Designing a nanobody against an archaeal ubiquitin-like domain

How do you cover a greasy patch that has charges around its rim? That is the problem posed by this site on an archaeal ubiquitin-like domain-containing protein, where a helix and a neighboring strand display hydrophobic side chains among lysines, arginines and an aspartate. Every structure and outcome here reflects a computational prediction of the interface, not an experiment.

Target sequence: MANQVTVNLKTTKGDWETTFQKSTRVKDVILALKVRFRLPKDSKFTLYNQTLPEIDFEPDRALVNYNVKDGDILVLKEVI

Starting nanobody: EVQLVESGGGLVQAGGSLRLSCVASGITIDDNLMAWYRQPPGNERDWVATILDRRELYADSVKGRFTVSRDNAKNTLYLQMNSLEPEDTATYYCWDYDDYIWGQGTLVTVSS

Computed backbone of the complex, before any changes:
């Protein structure tokens, strides 16, 4: 029984394929990226699925709330 | 004064094991986002492992061989390194992301 999802995370500092629980909140995915790539602590980021680039994920929602599936490409975008 | 101090490095043969410690003082590391990095000779620091809340994340090159853990009572972060390979030779650094503090590093040398 799989409650996990494997995603391809894209950032300006690199790409990372990894697995999260579907219940993982978007803010925690962003924090994992900030550590992995040493992104600035005070910078703000959003995450979106490459297939729907106009929909920014809300930080308190889970990956499952956005129907994220294995192999999806999630892109990290800095908020100005 | 806030410090992270790594220890446990040394010379080990390939296939061996080491356990690194990172002792924090001046702060409590409970629930902090903490990570291990390593810097191979002549290269930049590479991410090794992250501990975030109750999740552990690993670089592909160490997955299955390394385990990150935390002992809150000792205010200490650990990295258990098994099945060591010469490519694991590096200075290993503890990083507290929440406080943006690095340790001074501990050298691990893996000989074939």
């Amino acid at each position: 029984m799989a409650n996990q999802v494997t995603v391809n995370l894209k950032t300006t500092k690199g790409d990372w394929e990894t697995t999260f629980q579907k219940s993982t909140r978007v803010k925690d995915v962003i924090l994992a990226l900030k550590v992995r790539f040493r992104l600035p602590k005070d910078s703000k980021f959003t995450l979106y699925n490459q297939t729907l680039p106009e929909i920014d994920f809300e930080p308190d929602r889970a990956l499952v709330n956005y129907n994220v599936k294995d192999g999806d490409i999630l892109v990290l975008k800095e908020v100005i | 004064e806030v410090q992270l101090v790594e220890s446990g490095g040394g010379l080990v043969q390939a296939g061996g094991s080491l356990r690194l410690s990172c002792v924090a003082s001046g702060i409590t590391i409970d629930d902090n986002l903490m990570a291990w990095y390593r810097q191979p000779p002549g290269n930049e620091r590479d991410w090794v492992a992250t501990i975030l809340d109750r999740r552990e994340l690993y670089a592909d090159s160490v997955k299955g061989r390394f385990t990150v853990s935390r002992d809150n009572a000792k205010n200490t972060l650990y990295l258990q390194m098994n099945s060591l390979e010469p490519e694991d030779t590096a200075t290993y650094y503890c990083w507290d992301y929440d406080d943006y503090i690095w340790g001074q590093g501990t050298l691990v040398t893996v000989s074939s």

Residues are numbered sequentially along each chain, not by an antibody scheme. All mutations are in the nanobody, and each design is made from and compared with the best so far, called the reference.

Problem: In CDR3, Y97 rests against the target's K34, V35 and K41. Is the nanobody a worse binder after Y97W?

Solution: Yes, it is predicted to bind worse. No reliable placement emerges, so it is only a guess that the larger ring fits poorly.

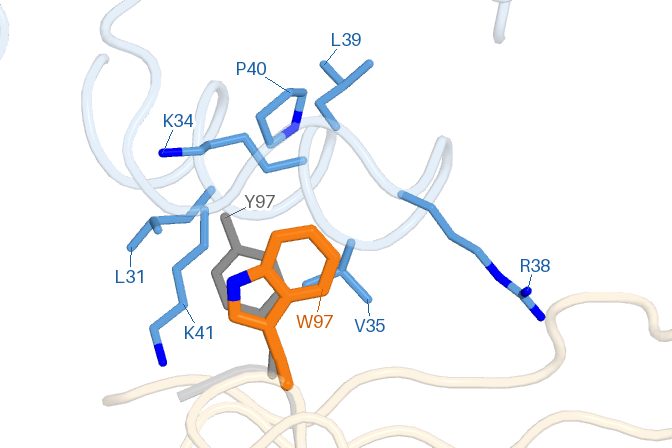
Y97W near target K34, V35 and K41, with the old side chain gray, the new one orange and target residues blue. Dashes in these pictures mark polar contacts in a single prediction; the text counts only contacts that most of the models share.

Problem: R55 in CDR2 lies on the target's F20, and D99 grazes target K41. How do R55E and D99N together change affinity?

Solution: They probably lower it. The modelled complex is too uncertain to show why, or which mutation matters.

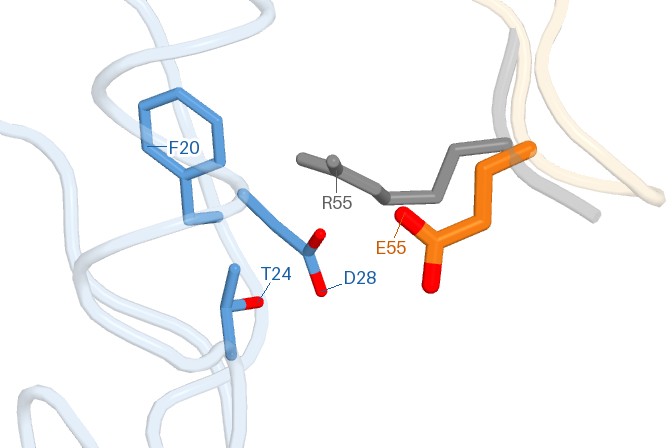
R55E laid onto the earlier design's pose, near target F20, T24 and D28.

Problem: L33 in CDR1 touches target V35, and L57 in CDR2 touches target W16. True or false: L33I with L57F would favor binding.

Solution: True, by prediction, and this becomes the reference. I33 meets target L31, while F57 spans target W16, F20 and A32. The ring plausibly fills the space between strand and helix, though either mutation could be responsible.

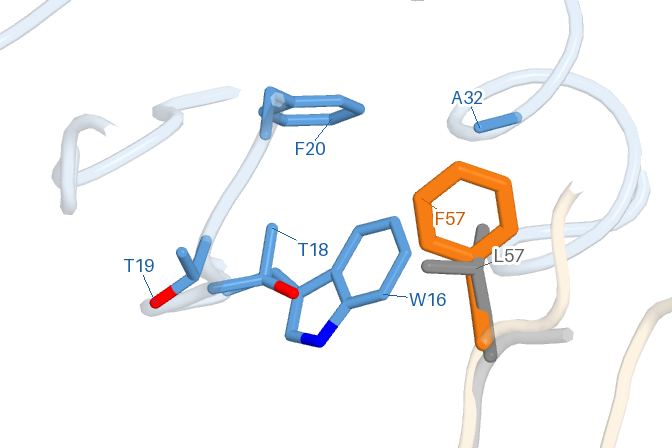
L57F beside target W16, F20 and A32.

Problem: Y97 still lies against target K34, V35 and K41. Does Y97F make a worse binder?

Solution: No, predicted binding is about the same, and tyrosine stays. F97 trades target K41 for L31, and the nanobody's L52 reaches target A32. These shifts may roughly cancel.

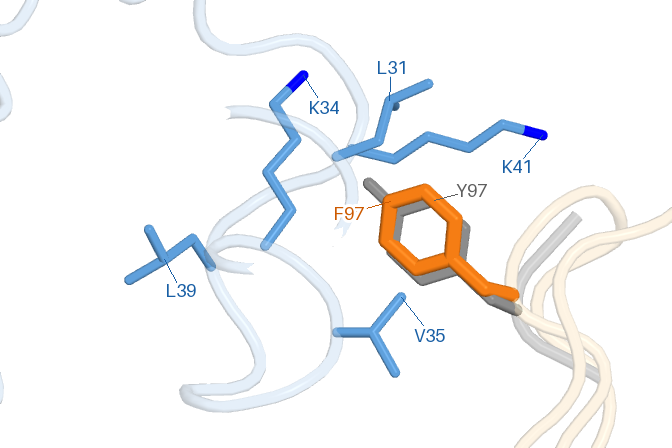
Y97F among target L31, K34, V35 and K41.

Problem: F57 covers target W16, F20 and A32, while D99 brushes target K41. How do F57L and D99A change affinity?

Solution: They probably lower it. L57 loses target F20, and A99 remains peripheral. The missing aromatic contact is the likelier cause, but it is not tested alone.

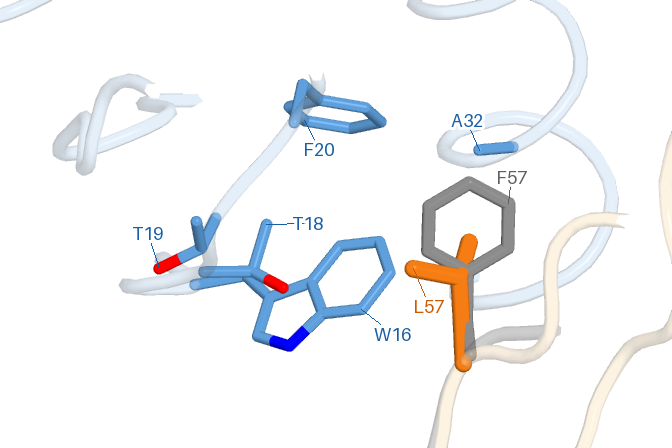
F57L beside target W16, F20 and A32.

Problem: In the reference, Y100 of CDR3 has no stable contact with the target. True or false: Y100D would favor binding.

Solution: True, and the predicted gain is large, making this the reference. D100 only skims target K41, while the nanobody's L52 picks up target A32. Such modest contacts hardly explain the gain, though a negative charge may suit the site's basic rim.

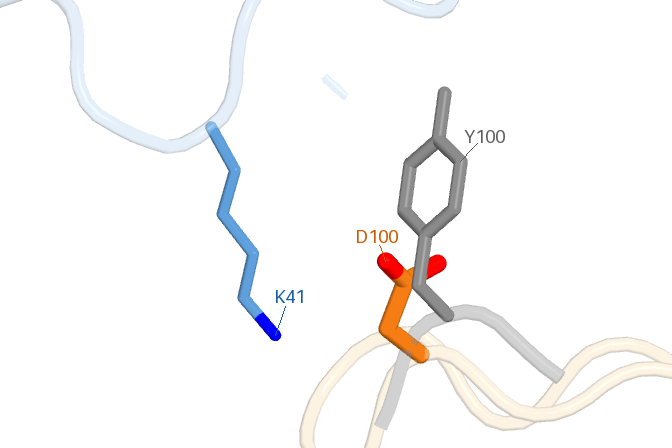
Y100D near target K41.

Problem: I33 touches target L31. Y97 now lies along target L31, K34, V35 and K41, with a backbone hydrogen bond to K41. Is binding worse after I33L and Y97R?

Solution: Yes, it is predicted to be far worse, with no dependable binding geometry. Arginine may be unwelcome between lysines, although I33L could contribute.

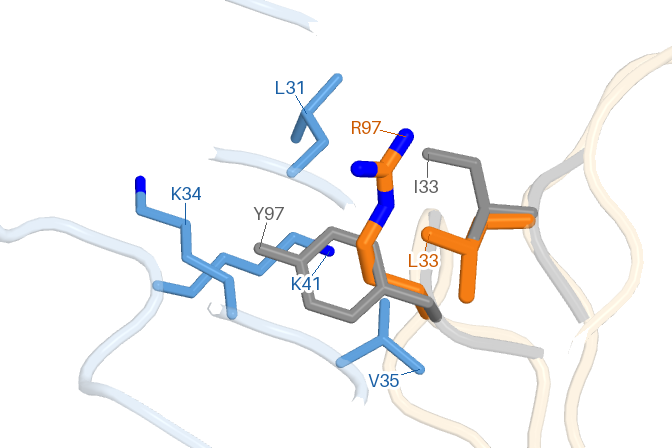
Y97R and I33L laid onto the earlier design's pose, near target L31, K34, V35 and K41.

Problem: T50 in CDR2 sits on target V35, and Y97 stretches from target L31 to K41. How do T50V and Y97W change affinity?

Solution: They probably lower it sharply. Both new residues keep their packing partners, but the hydrogen bond from position 97 disappears. The nanobody's L52 leaves target A32, its F57 swaps target W16 for T24, and its R55 gains a salt bridge to target D28. Tryptophan, already unfavorable alone, may be nudging the interface out of position.

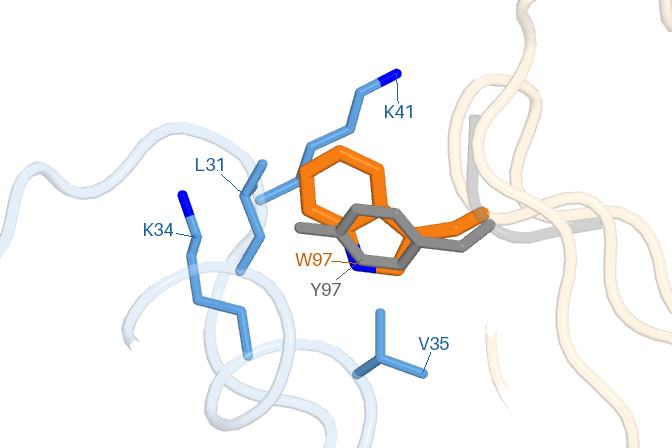
Y97W against target L31, K34, V35 and K41.

Problem: T50 contacts target V35, and F57 currently contacts target W16 and F20. True or false: T50S with F57L would favor binding.

Solution: False; the pair is expected to disfavor it. S50 scarcely reaches V35, and L57 again loses F20. Both smaller side chains likely loosen the packing.

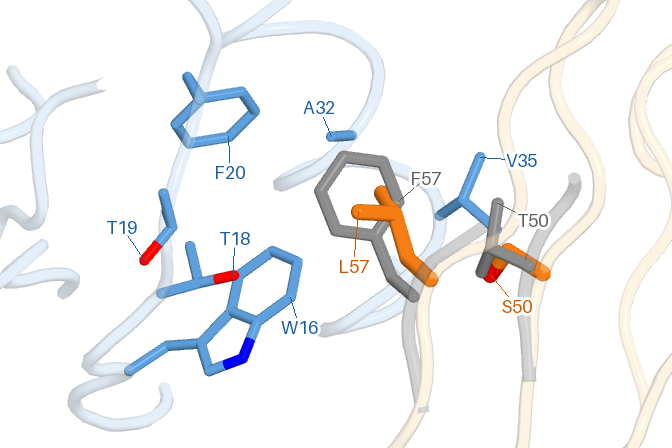
F57L and T50S near target W16, F20 and V35.

Problem: Y97 lies along the target's helix and K41, a residue that D100 just brushes. Do Y97R and D100E make a worse binder?

Solution: Yes, far worse by prediction. The nanobody docks differently, with R97 against target Y48, hydrogen-bonded to the backbone of target P53 and salt-bridged to target D56. Like charges also meet, R97 near target K77 and E100 near target D56. The move suggests that the original site no longer suits this loop.

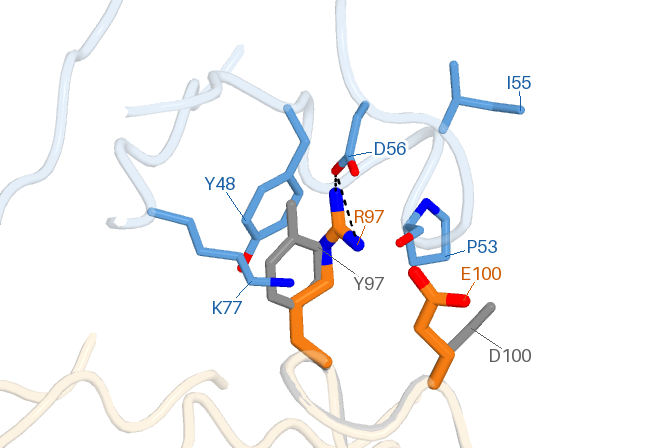
Y97R and D100E near target Y48, P53, D56 and K77, with the old binder laid onto the new pose.

Problem: With D100 in place, Y97 touches target L31, K34, V35 and K41 and makes its backbone hydrogen bond. How does Y97F change affinity now?

Solution: It probably raises it, and F97 joins the reference. The ring keeps the same neighbors without the hydrogen bond, suggesting that packing matters most. The contacts do not clearly explain why a previously neutral mutation helps here.

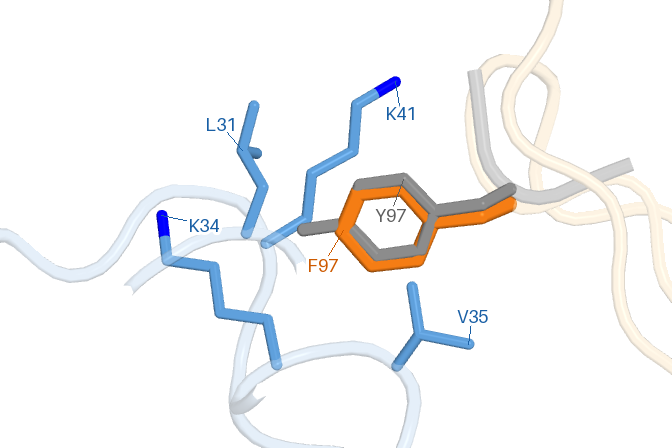
Y97F against target L31, K34, V35 and K41.

Problem: I33 leans on target L31. True or false: I33M would favor binding.

Solution: False; it is predicted to disfavor binding strongly. The complex cannot be modelled with confidence, but a long, flexible side chain may be a poor substitute for a compact, branched one.

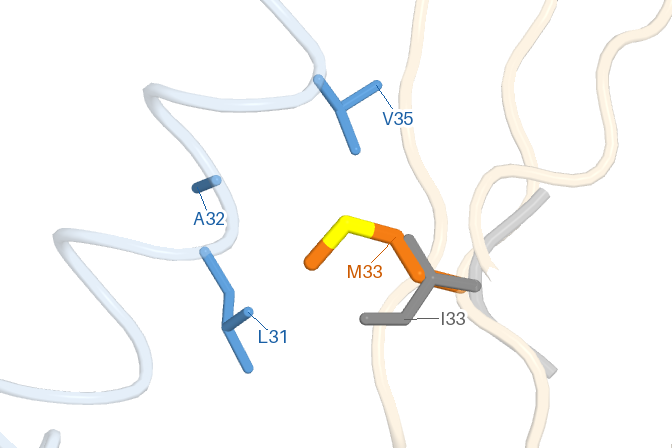
I33M near target L31, A32 and V35.

Problem: F97 nestles among target L31, K34, V35 and K41. Is the nanobody a worse binder after F97D?

Solution: Yes, computed binding is far worse. D97 makes a backbone hydrogen bond to K41 but loses the ring's packing. The nanobody's W95 also leaves target R38, and its Y37 loses a hydrogen bond to the backbone of target R36. Here the lysines seem to offer their hydrocarbon stems more than their charges.

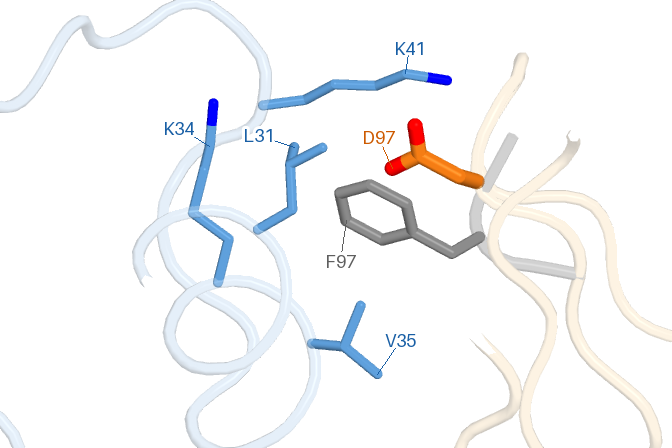
F97D among target L31, K34, V35 and K41.

Problem: I33 meets target L31, and F57 covers target W16, F20 and A32. How do I33V and F57S change affinity?

Solution: They probably lower it greatly. V33 only grazes target V35, and S57 retains just W16. The nanobody's R55 gains contacts with target T18 and F20, apparently too little to replace the lost hydrophobic surface.

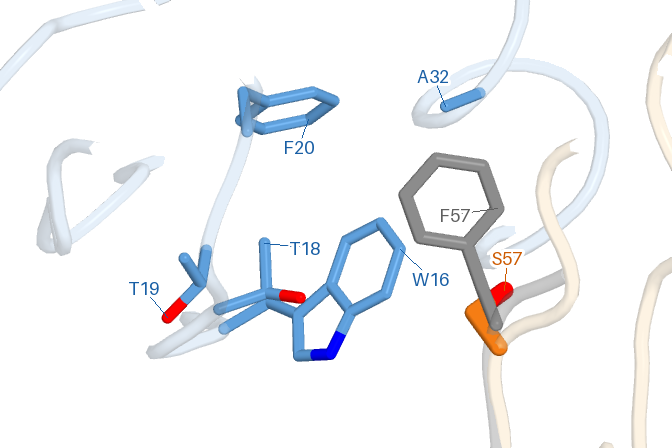
F57S beside target W16, F20 and A32.

Problem: R55 now hydrogen-bonds to target T24, while E56 has no lasting target contact. True or false: R55M with E56L would favor binding.

Solution: True, as modelled, and both enter the reference. M55 rests on T24, L56 makes no consistent contact, and the nanobody's L52 gains target D28. A less polar CDR2 may settle more closely, but the credit cannot be divided.

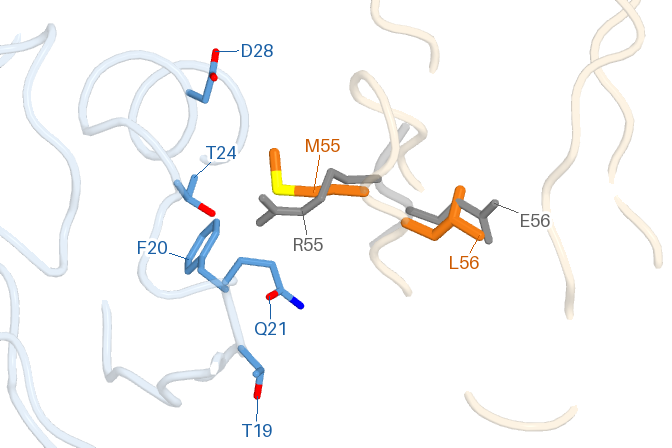
R55M and E56L near target F20, T24 and D28.

Problem: I33 still touches target L31. Is binding worse after I33F?

Solution: Yes, it is expected to be worse. F33 keeps L31, but the nanobody's L52 and M55 lose target D28 and T24, respectively. The extra bulk may push CDR2 away.

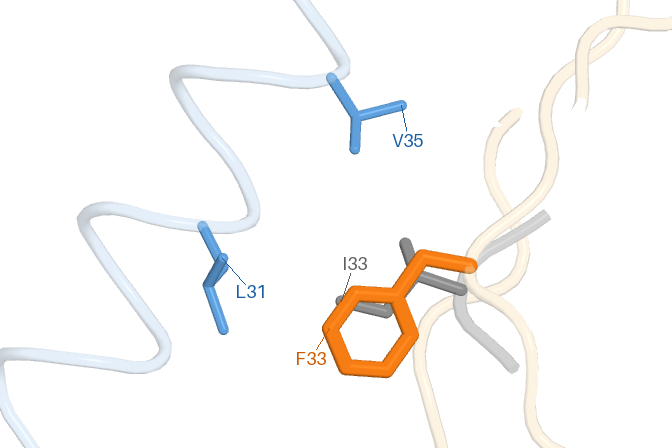
I33F beside target L31 and V35.

Problem: F97 contacts target L31, K34, V35 and K41. How does F97Y change affinity?

Solution: It probably leaves it about unchanged, so phenylalanine stays. Y97 keeps those partners and restores the backbone hydrogen bond to K41. Any advantage of phenylalanine appears to depend on the surrounding sequence.

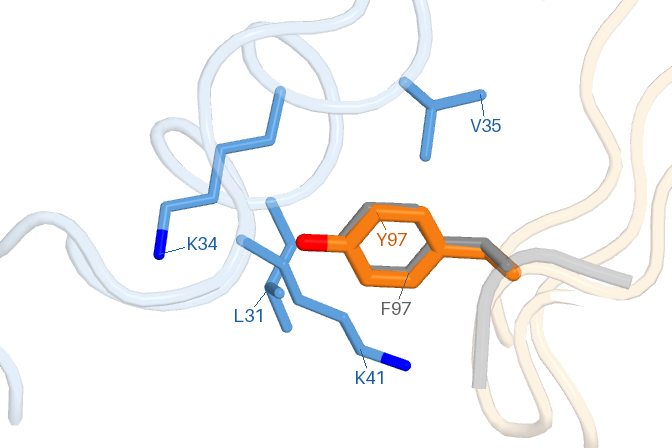
F97Y against target L31, K34, V35 and K41.

Problem: T50 rests on target V35. True or false: T50G would favor binding.

Solution: False; predicted binding falls steeply. G50 has no persistent target contact. Removing the side chain likely leaves a gap over V35, and may also loosen the backbone.

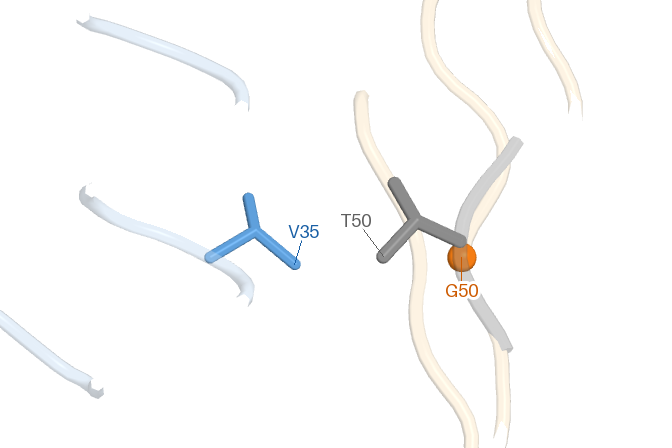
T50G beside target V35.

Problem: F57 covers target W16, F20 and A32, and F97 covers target L31, K34, V35 and K41. Do F57W and F97H make a worse binder?

Solution: Yes, far worse in the prediction. W57 adds target T18 and a hydrogen bond to the backbone of target T19, but H97 holds only V35, and the nanobody's L52 loses target L31 and A32. Polar histidine may pack poorly, or tryptophan may displace CDR2.

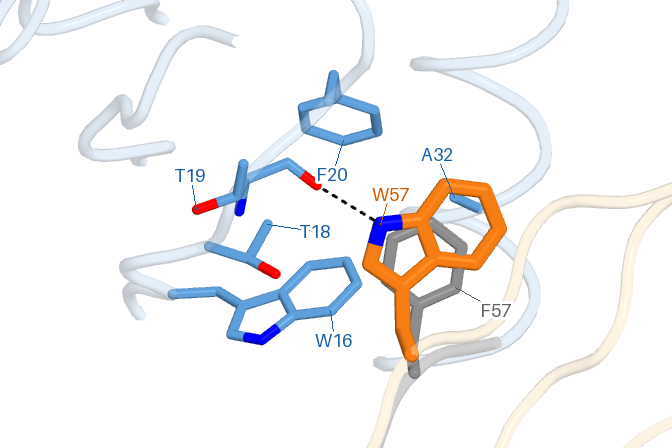
F57W beside target W16, T18, T19, F20 and A32.

The best design overall carries L33I, R55M, E56L, L57F, Y97F and Y100D. It is predicted to bind far better than the starting nanobody, with a confidently modelled interface.

Final sequence: EVQLVESGGGLVQAGGSLRLSCVASGITIDDNIMAWYRQPPGNERDWVATILDRMLFYADSVKGRFTVSRDNAKNTLYLQMNSLEPEDTATYYCWDFDDDIWGQGTLVTVSS

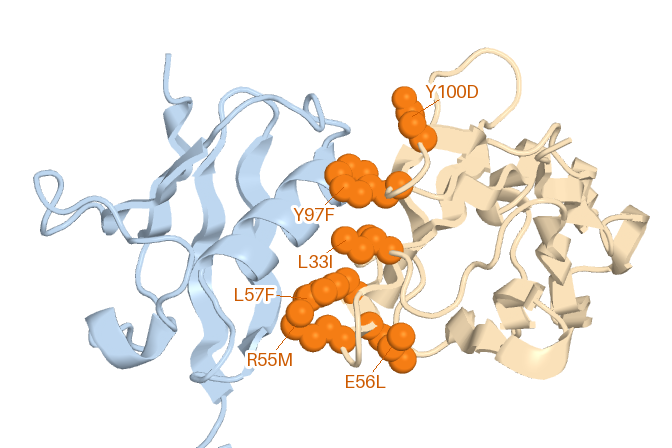
The final complex, with the target pale blue, the nanobody pale orange and side chains that differ from the start as orange spheres.

The predictions favor a close hydrophobic fit around the target's L31, A32 and V35, extending to its W16 and F20. On the nanobody, that means phenylalanine or tyrosine at 97, isoleucine at 33, threonine at 50 and phenylalanine at 57, although 57 is never varied alone. Unmutated residues complete the modelled interface: L52 lies on the helix, W47 meets target W16 and R36, W95 and W102 contact target R38, and Y37 and D98 supply hydrogen bonds. At the edges, the predictions favor aspartate at 100, near target K41, and the pairing of methionine at 55 with leucine at 56.

They disfavor tryptophan or a charge at 97, methionine or phenylalanine at 33, and designs that shrink 50 or 57. Nearby lysines alone are no reason to add an acid: aspartate improves predicted binding at peripheral position 100, but sharply weakens it at 97, where the target appears to want a ring.